The target is ribonuclease VapC from Pseudomonadota.

Target sequence: MILVDTSVWINHMRASLPALNAQLEARNVLCHEMVIGELACGNLAARDTALRDLIALPVAATVRPKDLLQLIEGRRLMGRGIRYVDANLLGSTLAREGTTLWTHDKRLQDIAIELGIAHLEGEGV

Starting antibody Fv, with the heavy and light chains each numbered sequentially: VH: EVQLVESGGGLVQPGGSLRLSCAASGFTFSGYVMSWVRQAPGKGLEWVSVIYTGGKTYYADSVKGRFTISRHNSKNTLYLQMNSLRAEDTAVYYCARQSHGKLVWGQGTTVTVSS VL: DIVMTQSPSFLSASVGDRVTITCRASQGIGSLFLAWYQQKPGKAPKLLIYAANNLKSGVPSRFSGSGSGTEFTLTISSLQPEDFATYYCQQSSSPYPITFGQGTKLEIK

Folding the sequences together gives this model.
Amino acid sequence: MILVDTSVWINHMRASLPALNAQLEARNVLCHEMVIGELACGNLAARDTALRDLIALPVAATVRPKDLLQLIEGRRLMGRGIRYVDANLLGSTLAREGTTLWTHDKRLQDIAIELGIAHLEGEGV
Amino acid sequence: EVQLVESGGGLVQPGGSLRLSCAASGFTFSGYVMSWVRQAPGKGLEWVSVIYTGGKTYYADSVKGRFTISRHNSKNTLYLQMNSLRAEDTAVYYCARQSHGKLVWGQGTTVTVSS
Amino acid sequence: DIVMTQSPSFLSASVGDRVTITCRASQGIGSLFLAWYQQKPGKAPKLLIYAANNLKSGVPSRFSGSGSGTEFTLTISSLQPEDFATYYCQQSSSPYPITFGQGTKLEIK
């Protein structure tokens, strides 16, 4: 399964991403409640339809705050330019084998690669 | 399916050198953190070294300065160069892929250091 | 380094028994980085549990994990003949080092 972050959803809403459509058709996409919340705080075109479609996706399990704090501390994620939502996505991805995180944010992607959970968009290297 | 196959083990005298290889398949090798873990006869598991995707490396104190971990991403191969070998380095050496806070293990290759 | 201490180091039990193995960390670690392995003689370790309580696909449901912070447990609810092996906990909360418990050898009575 692929957990898709806010940056990828925003880019998809601006210009449809064929790779994301393929994963949606394969039923391989997870959504996170915090990503839905972040998107809802923005200006969404066709807002009711967009939110309905996001809410209908399978949702990744949440991680307890103390486990997220241990992730941040143990992996020294402070000061690396990621937000609390990003830490939640990393934690929810780590909590489930076979799940990867898809992001267009370079800083979050670098961390996901270090943790061995990055979705790699067809690039073999 | 993920496969990790170690090779290059054997018998070597103290002070000698060996180079271990690990052939990887079934995943995008360049995208993963890789480790070596060893197990002496009748003993527990001991982490030896790790190499990150950006090339950063770390070593256990017991091997620092004598062992060198490296990778060749286009060949899907992890290496461990072992120099100045000691009897205490006698072990089965496992190649391991790190992800999701866990290891995927190879089958191991045996290194025996004896006089 | 984070020292992982297992108890007991050795356990003798009968088929059908419930068994609990404890792993204690020398400092608090995140559950996301705690794993349990089974190892049989002459074989590589095999993953049972990751993220403290998540069962690896294909592992029997009689295995379970729990715990957080400094104390973690592996439980086998009803021992089977194939469960007699050595068990290790492992943490990777920091980029290095990975550390393992000393192992728990589970033998048939």

Every structure and binding effect described here is a computed prediction, not a measurement.

The first variant combines light N54K and S93R, and predicted affinity rises. In CDR-L3, light Arg93 keeps the serine's backbone hydrogen bond to target Arg75, while its longer side chain bonds to target Gln70 and lies against Glu73 and Gly74. In CDR-L2, light Lys54 gives up the asparagine's hydrogen bond to the backbone of target Ala95. The arginine's reach may explain the gain, though neither substitution is tested alone. Both are carried forward.

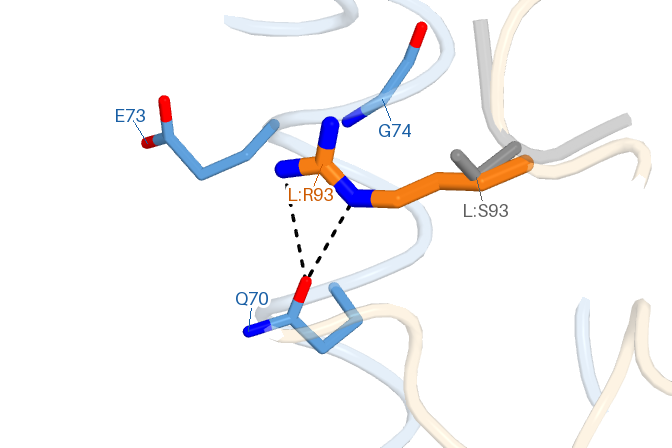
Light S93R, with the old side chain in gray, the new one in orange and target Gln70, Glu73 and Gly74 in blue. In every panel, a dashed line is a polar contact in that particular model; the text goes by what most predictions agree on, which may be fewer bonds.

Light S92W with R93N is expected to give a weaker binder than the best design so far. Light Trp92 adds contact with target Arg75 and Leu115, but the shorter light Asn93 loses target Gln70, Glu73 and Gly74. Heavy His100 and Lys102 also lose contact with target Glu97, suggesting that the bulky indole shifts the fit. Neither substitution is kept.

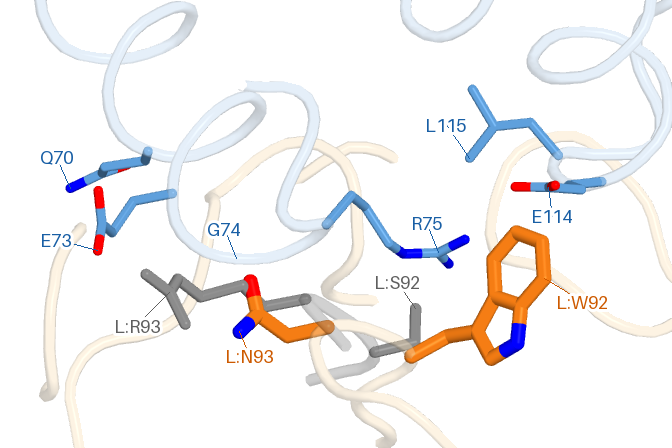
Light R93N and S92W beside target Gln70, Glu73, Gly74, Arg75, Glu114 and Leu115.

Heavy H100I with light S31N is strongly disfavored by the calculation and is dropped. In CDR-H3, heavy His100 normally hydrogen-bonds to the target backbone at Thr93, Arg96 and Thr99 and rests against Leu94, Glu97 and Ile117. An isoleucine side chain cannot make such bonds. In CDR-L1, light Ser31 bonds to target Asp67. The variant cannot be placed reliably on the target, so either loss is only a possible cause.

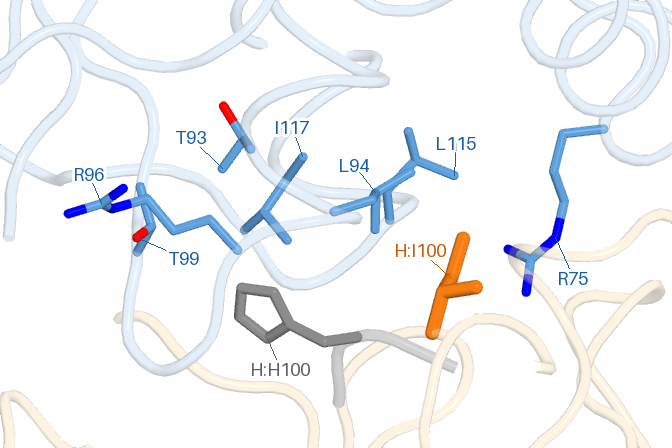
Heavy H100I among target Thr93, Leu94, Arg96, Thr99 and Ile117.

With light F33I and Y50F, predicted affinity falls sharply. Beforehand, light Phe33 in CDR-L1 lies against target Leu71, Arg75 and Leu94, and the framework residue light Tyr50 meets target Glu97. The substitutions put a branch close to the backbone at the first site and remove a hydroxyl at the second. No dependable binding geometry emerges to show which matters, and both are discarded.

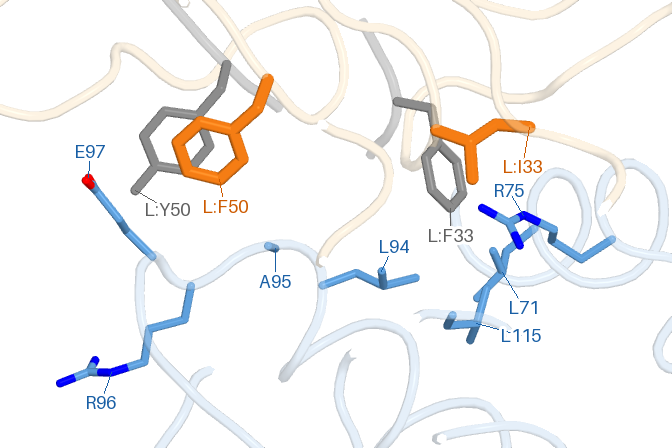
Light Y50F and F33I near target Leu71, Arg75, Leu94 and Glu97.

The next variant, heavy Y52R with light Y50F, is predicted to impair binding severely. In CDR-H2, heavy Arg52 forms a salt bridge with target Glu114, which the tyrosine only grazes, and light Phe50 still meets target Glu97. However, heavy His100 loses its hydrogen bonds to target Thr93 and Arg96 and its contact with Glu97. The new charge pair apparently fails to offset the disturbance, and the variant is set aside.

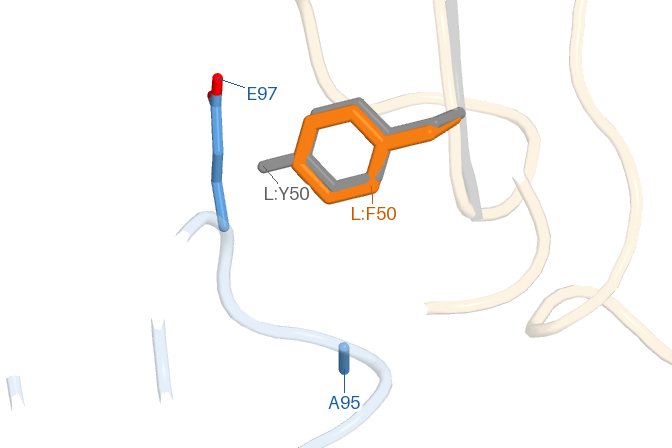
Light Y50F next to target Ala95 and Glu97.

For heavy Y52N with T53I, the predicted effect is strongly negative. The original CDR-H2 residues sit at the edge of the interface, heavy Tyr52 near target Arg75 and Glu114, and heavy Thr53 near target Ile113. These faint contacts do not explain so large a drop, and the variant's placement is uncertain. The best design so far stands.

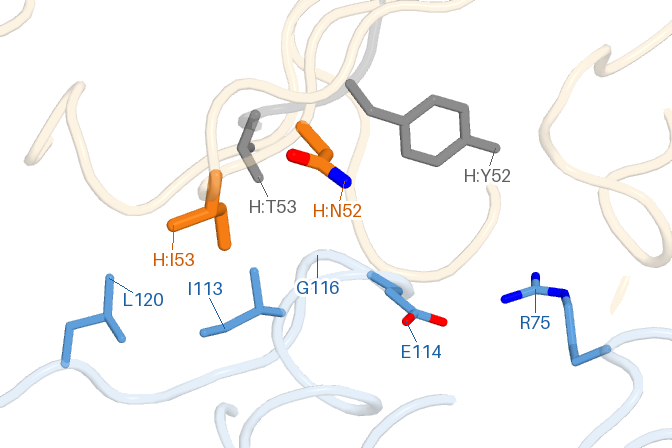
Heavy T53I and Y52N near target Arg75, Ile113 and Glu114.

Light G30Q with F33Y is expected to make a much weaker binder and is not kept. Light Gly30 only skims target Asp67 and Gln70, and glutamine adds bulk while restricting the backbone. Tyrosine at light position 33 would bring a hydroxyl toward the nonpolar target Leu71 and Leu94. Either could unsettle CDR-L1, but the modelled complex is too uncertain to tell.

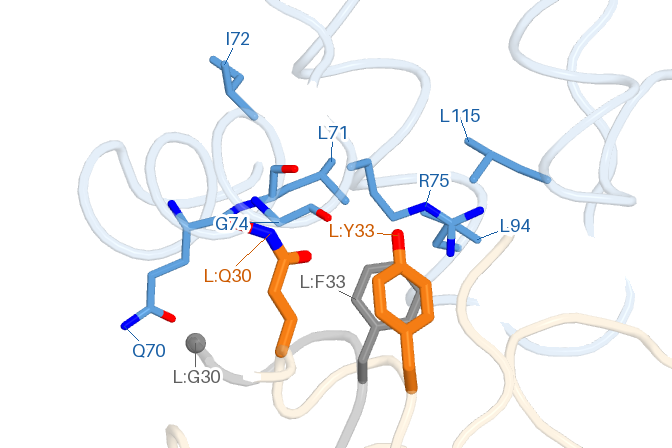
Light F33Y and G30Q with target Gln70, Leu71, Arg75 and Leu94.

Light F33L with L34F is predicted to improve binding. Light Leu33 retains the phenylalanine's contacts with target Arg75 and Leu94 but loses Leu71, while light position 34 makes no consistent target contact before or after. Elsewhere, heavy Val33 gains target Glu114, heavy Ser99 gains target Gly116, and heavy His100 forms a backbone-to-backbone hydrogen bond with target Leu115, at the cost of some contact with target Ala95 and Glu97. The pair may act indirectly, letting the heavy chain settle differently. Both substitutions join the best design so far.

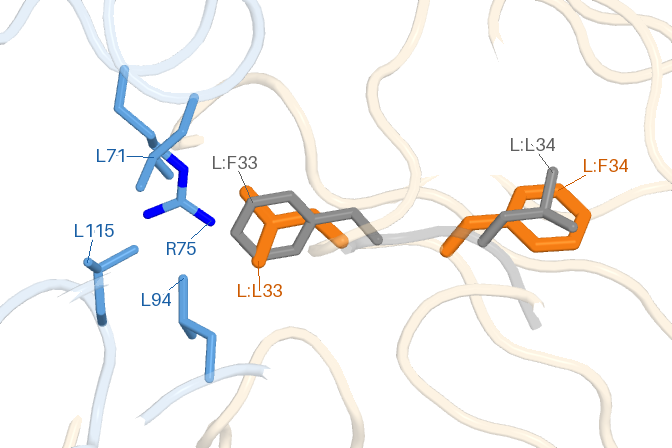
Light F33L and L34F with target Leu71, Arg75, Leu94 and Leu115.

Heavy G31L and light S94I together make predicted affinity fall steeply. Heavy Gly31 in CDR-H1 lies just within reach of target Ile113 and Leu120, as light Ser94 in CDR-L3 does of target Gly74 and Arg75. The variant has no trustworthy binding arrangement, and these marginal contacts leave the cause open. Both substitutions are dropped.

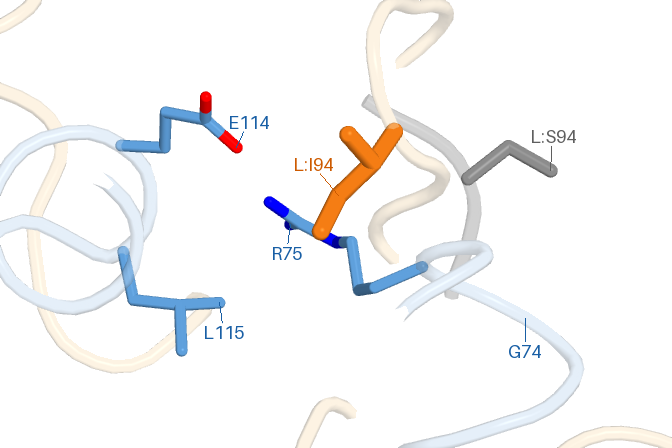
Light S94I, laid onto the earlier design's pose, near target Gly74, Arg75, Glu114 and Leu115.

The variant carrying light L32N and R93K is heavily disfavored by the calculation. In CDR-L1, light Leu32 fills a largely nonpolar patch formed by target Val63, Asp67, Leu71, Gly91 and Leu94, which a polar amide probably suits poorly. Lysine preserves the charge of light Arg93 but may miss its bond to target Gln70. The new contacts cannot be modelled with confidence, and neither change is retained.

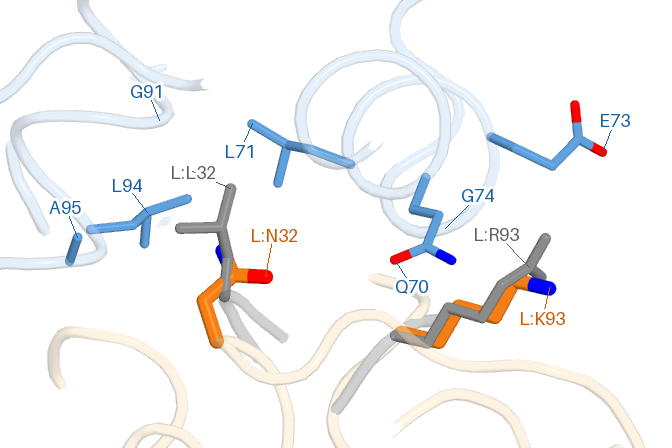
Light L32N and R93K among target Gln70, Leu71, Gly74, Gly91 and Leu94.

Light I29V with R93S leaves predicted affinity about unchanged. Either residue at light position 29, in CDR-L1, only brushes target Gln70. Light Ser93 loses the arginine's hydrogen bonds to target Gln70 and Arg75, but the backbone of light Ser31 switches from target Asp67 to Gln70, and light Leu33 picks up target Leu71. The arginine thus seems dispensable in this setting. The best design so far stays as it is.

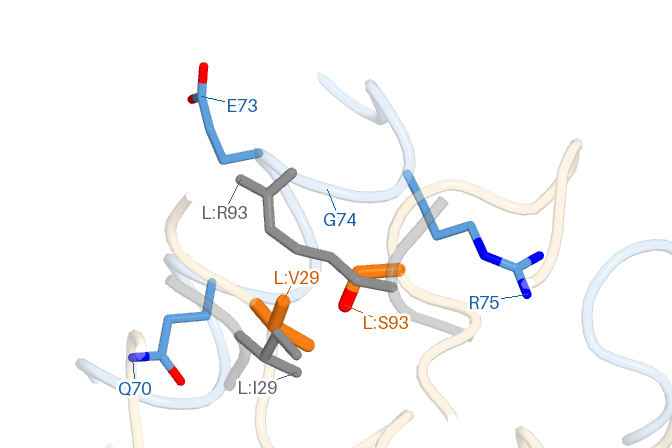
Light R93S and I29V beside target Gln70, Glu73, Gly74 and Arg75.

Combining heavy Q98E with light L33F and R93S has a large negative predicted effect. In CDR-H3, heavy Glu98 trades a faint contact with target Gly116 for a salt bridge to target Arg75, and light Phe33 regains target Leu71. Against that, light Ser93 loses target Gln70 and Gly74, light Ser31 no longer bonds to target Asp67, and heavy Ser99 leaves target Gly116. These losses, or the cost of burying a carboxylate, may outweigh the gains. The variant is discarded.

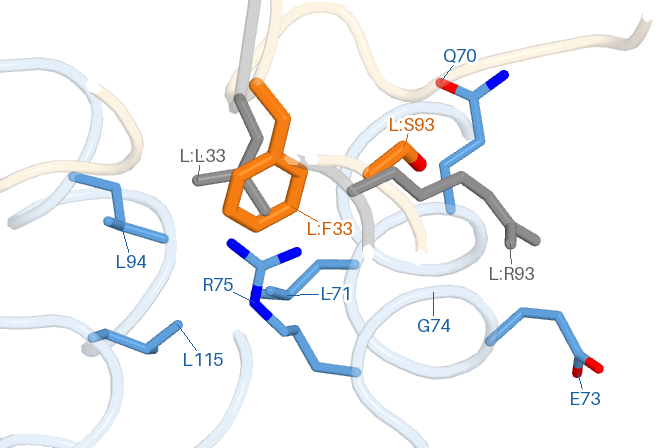
Light L33F and R93S with target Gln70, Leu71, Gly74, Arg75 and Leu94.

Heavy V33T plus light P95R is expected to be a far weaker binder and is not carried forward. In CDR-H1, heavy Val33 sits against target Glu114, whereas the more polar threonine hardly engages it. In CDR-L3, light Pro95 rests on target Arg75, while arginine finds no stable partner. Removing proline may loosen the loop, and a positive charge near target Arg75 could add repulsion.

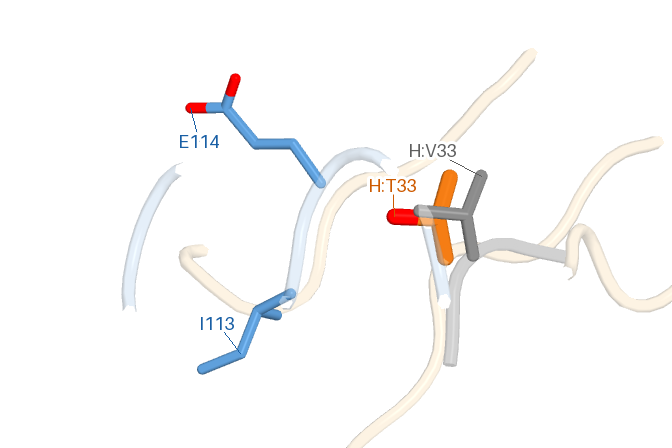
Heavy V33T next to target Ile113 and Glu114.

With light R93G and P95F, predicted affinity falls. Light Phe95 gains a backbone hydrogen bond with target Gly74 and contact with Arg76, but lacks the proline's contact with target Arg75. Light Gly93 loses the bonds to target Gln70 and Arg75. Adding glycine while removing proline plausibly leaves CDR-L3 too flexible, and neither substitution is kept.

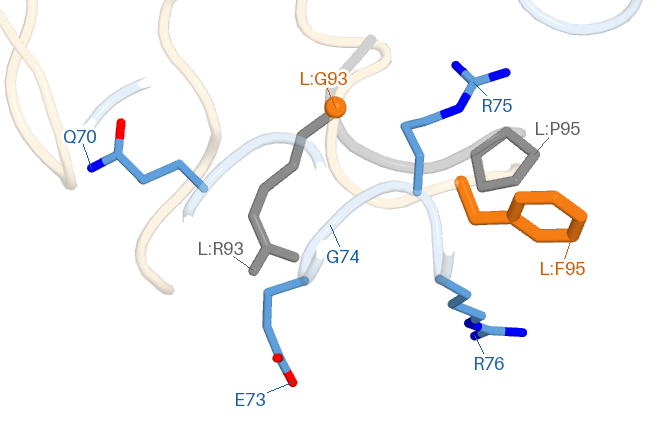
Light R93G and P95F beside target Gln70, Gly74, Arg75 and Arg76.

Heavy K102D with light I29V and R93N is favored by the calculation. In CDR-H3, heavy Lys102 only grazes target Glu97, and the aspartate has no lasting target contact. Light Val29 stays peripheral, and light Asn93 keeps target Gly74 without the arginine's hydrogen bonds. Light Ser57 now bonds to target Glu97 and light Leu33 reaches target Leu71, although some contacts with target Val63, Asp67 and Gly116 lapse. The charge reversal may rearrange the residues around target Glu97, but its share is not isolated. All three substitutions are carried forward.

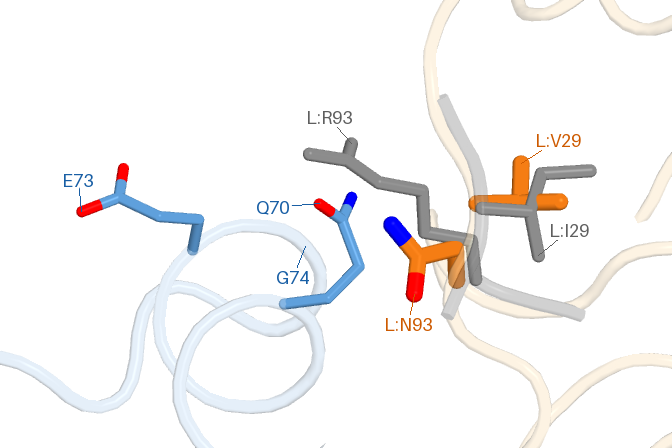
Light R93N and I29V near target Gln70, Glu73 and Gly74.

Heavy G31F and Q98L with light L55H are predicted to impair binding. Heavy Phe31 makes fuller contact with target Leu120 than glycine does, but heavy Thr28 loses that same residue, so the ring may merely displace an existing partner. Heavy Leu98 and light His55, in CDR-L2, remain as marginal as their predecessors, and light Pro95 loses target Arg75. The variant is set aside.

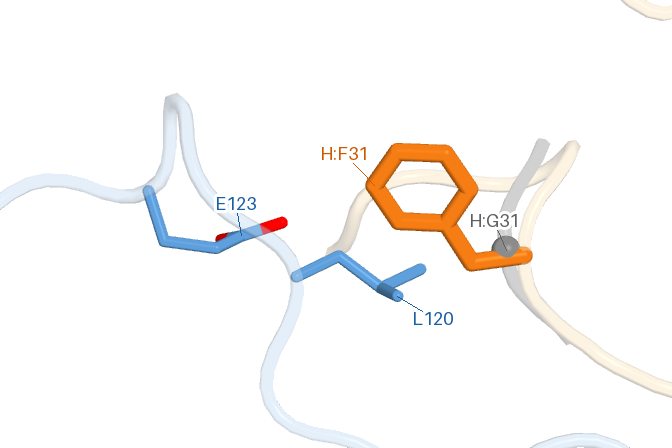
Heavy G31F beside target Leu120 and Glu123.

The best design overall carries heavy K102D and light I29V, F33L, L34F, N54K and S93N. It is expected to be a much stronger binder than the starting design, and its interface is modelled with confidence.

Final sequence: VH: EVQLVESGGGLVQPGGSLRLSCAASGFTFSGYVMSWVRQAPGKGLEWVSVIYTGGKTYYADSVKGRFTISRHNSKNTLYLQMNSLRAEDTAVYYCARQSHGDLVWGQGTTVTVSS VL: DIVMTQSPSFLSASVGDRVTITCRASQGVGSLLFAWYQQKPGKAPKLLIYAANKLKSGVPSRFSGSGSGTEFTLTISSLQPEDFATYYCQQSNSPYPITFGQGTKLEIK

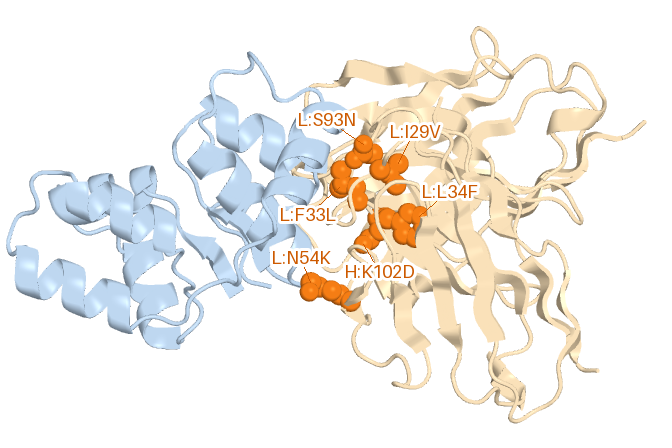
The whole final complex, with the target in pale blue, the binder in pale orange and side chains that differ from the start as orange spheres.

Against this target, the predictions favor a nonpolar center bordered by well-placed hydrogen bonds. Leucines at light positions 32 and 33 together cover target Leu71, Arg75, Leu94 and Ala95, with light Leu33 favored in the company of light Phe34. Heavy position 100 suits histidine, whose ring can both lie against target Leu94 and Ile117 and bond to the target backbone. Target Glu97 is met by hydrogen-bond donors and a positive charge, from light Tyr50, Ser57 and Lys56. The backbone of light Ser92 and the ring of light Pro95 hold target Arg75, while heavy Thr28, Tyr32, Val33, Tyr52 and Thr53 cover target Ile113, Glu114, Gly116 and Leu120. Light position 93 is more permissive, accepting arginine, serine or asparagine depending on the accompanying changes.

The calculations disfavor variants that put polar groups at light positions 32 or 33, or that replace heavy His100, heavy Tyr52, light Tyr50 or light Pro95. Variants with new salt bridges to target Arg75 or Glu114, or with added aromatic bulk at heavy position 31 or light positions 92 and 95, also lose predicted affinity. Because every variant changes several residues, these preferences describe combinations, and a new contact is best judged alongside the contacts lost elsewhere.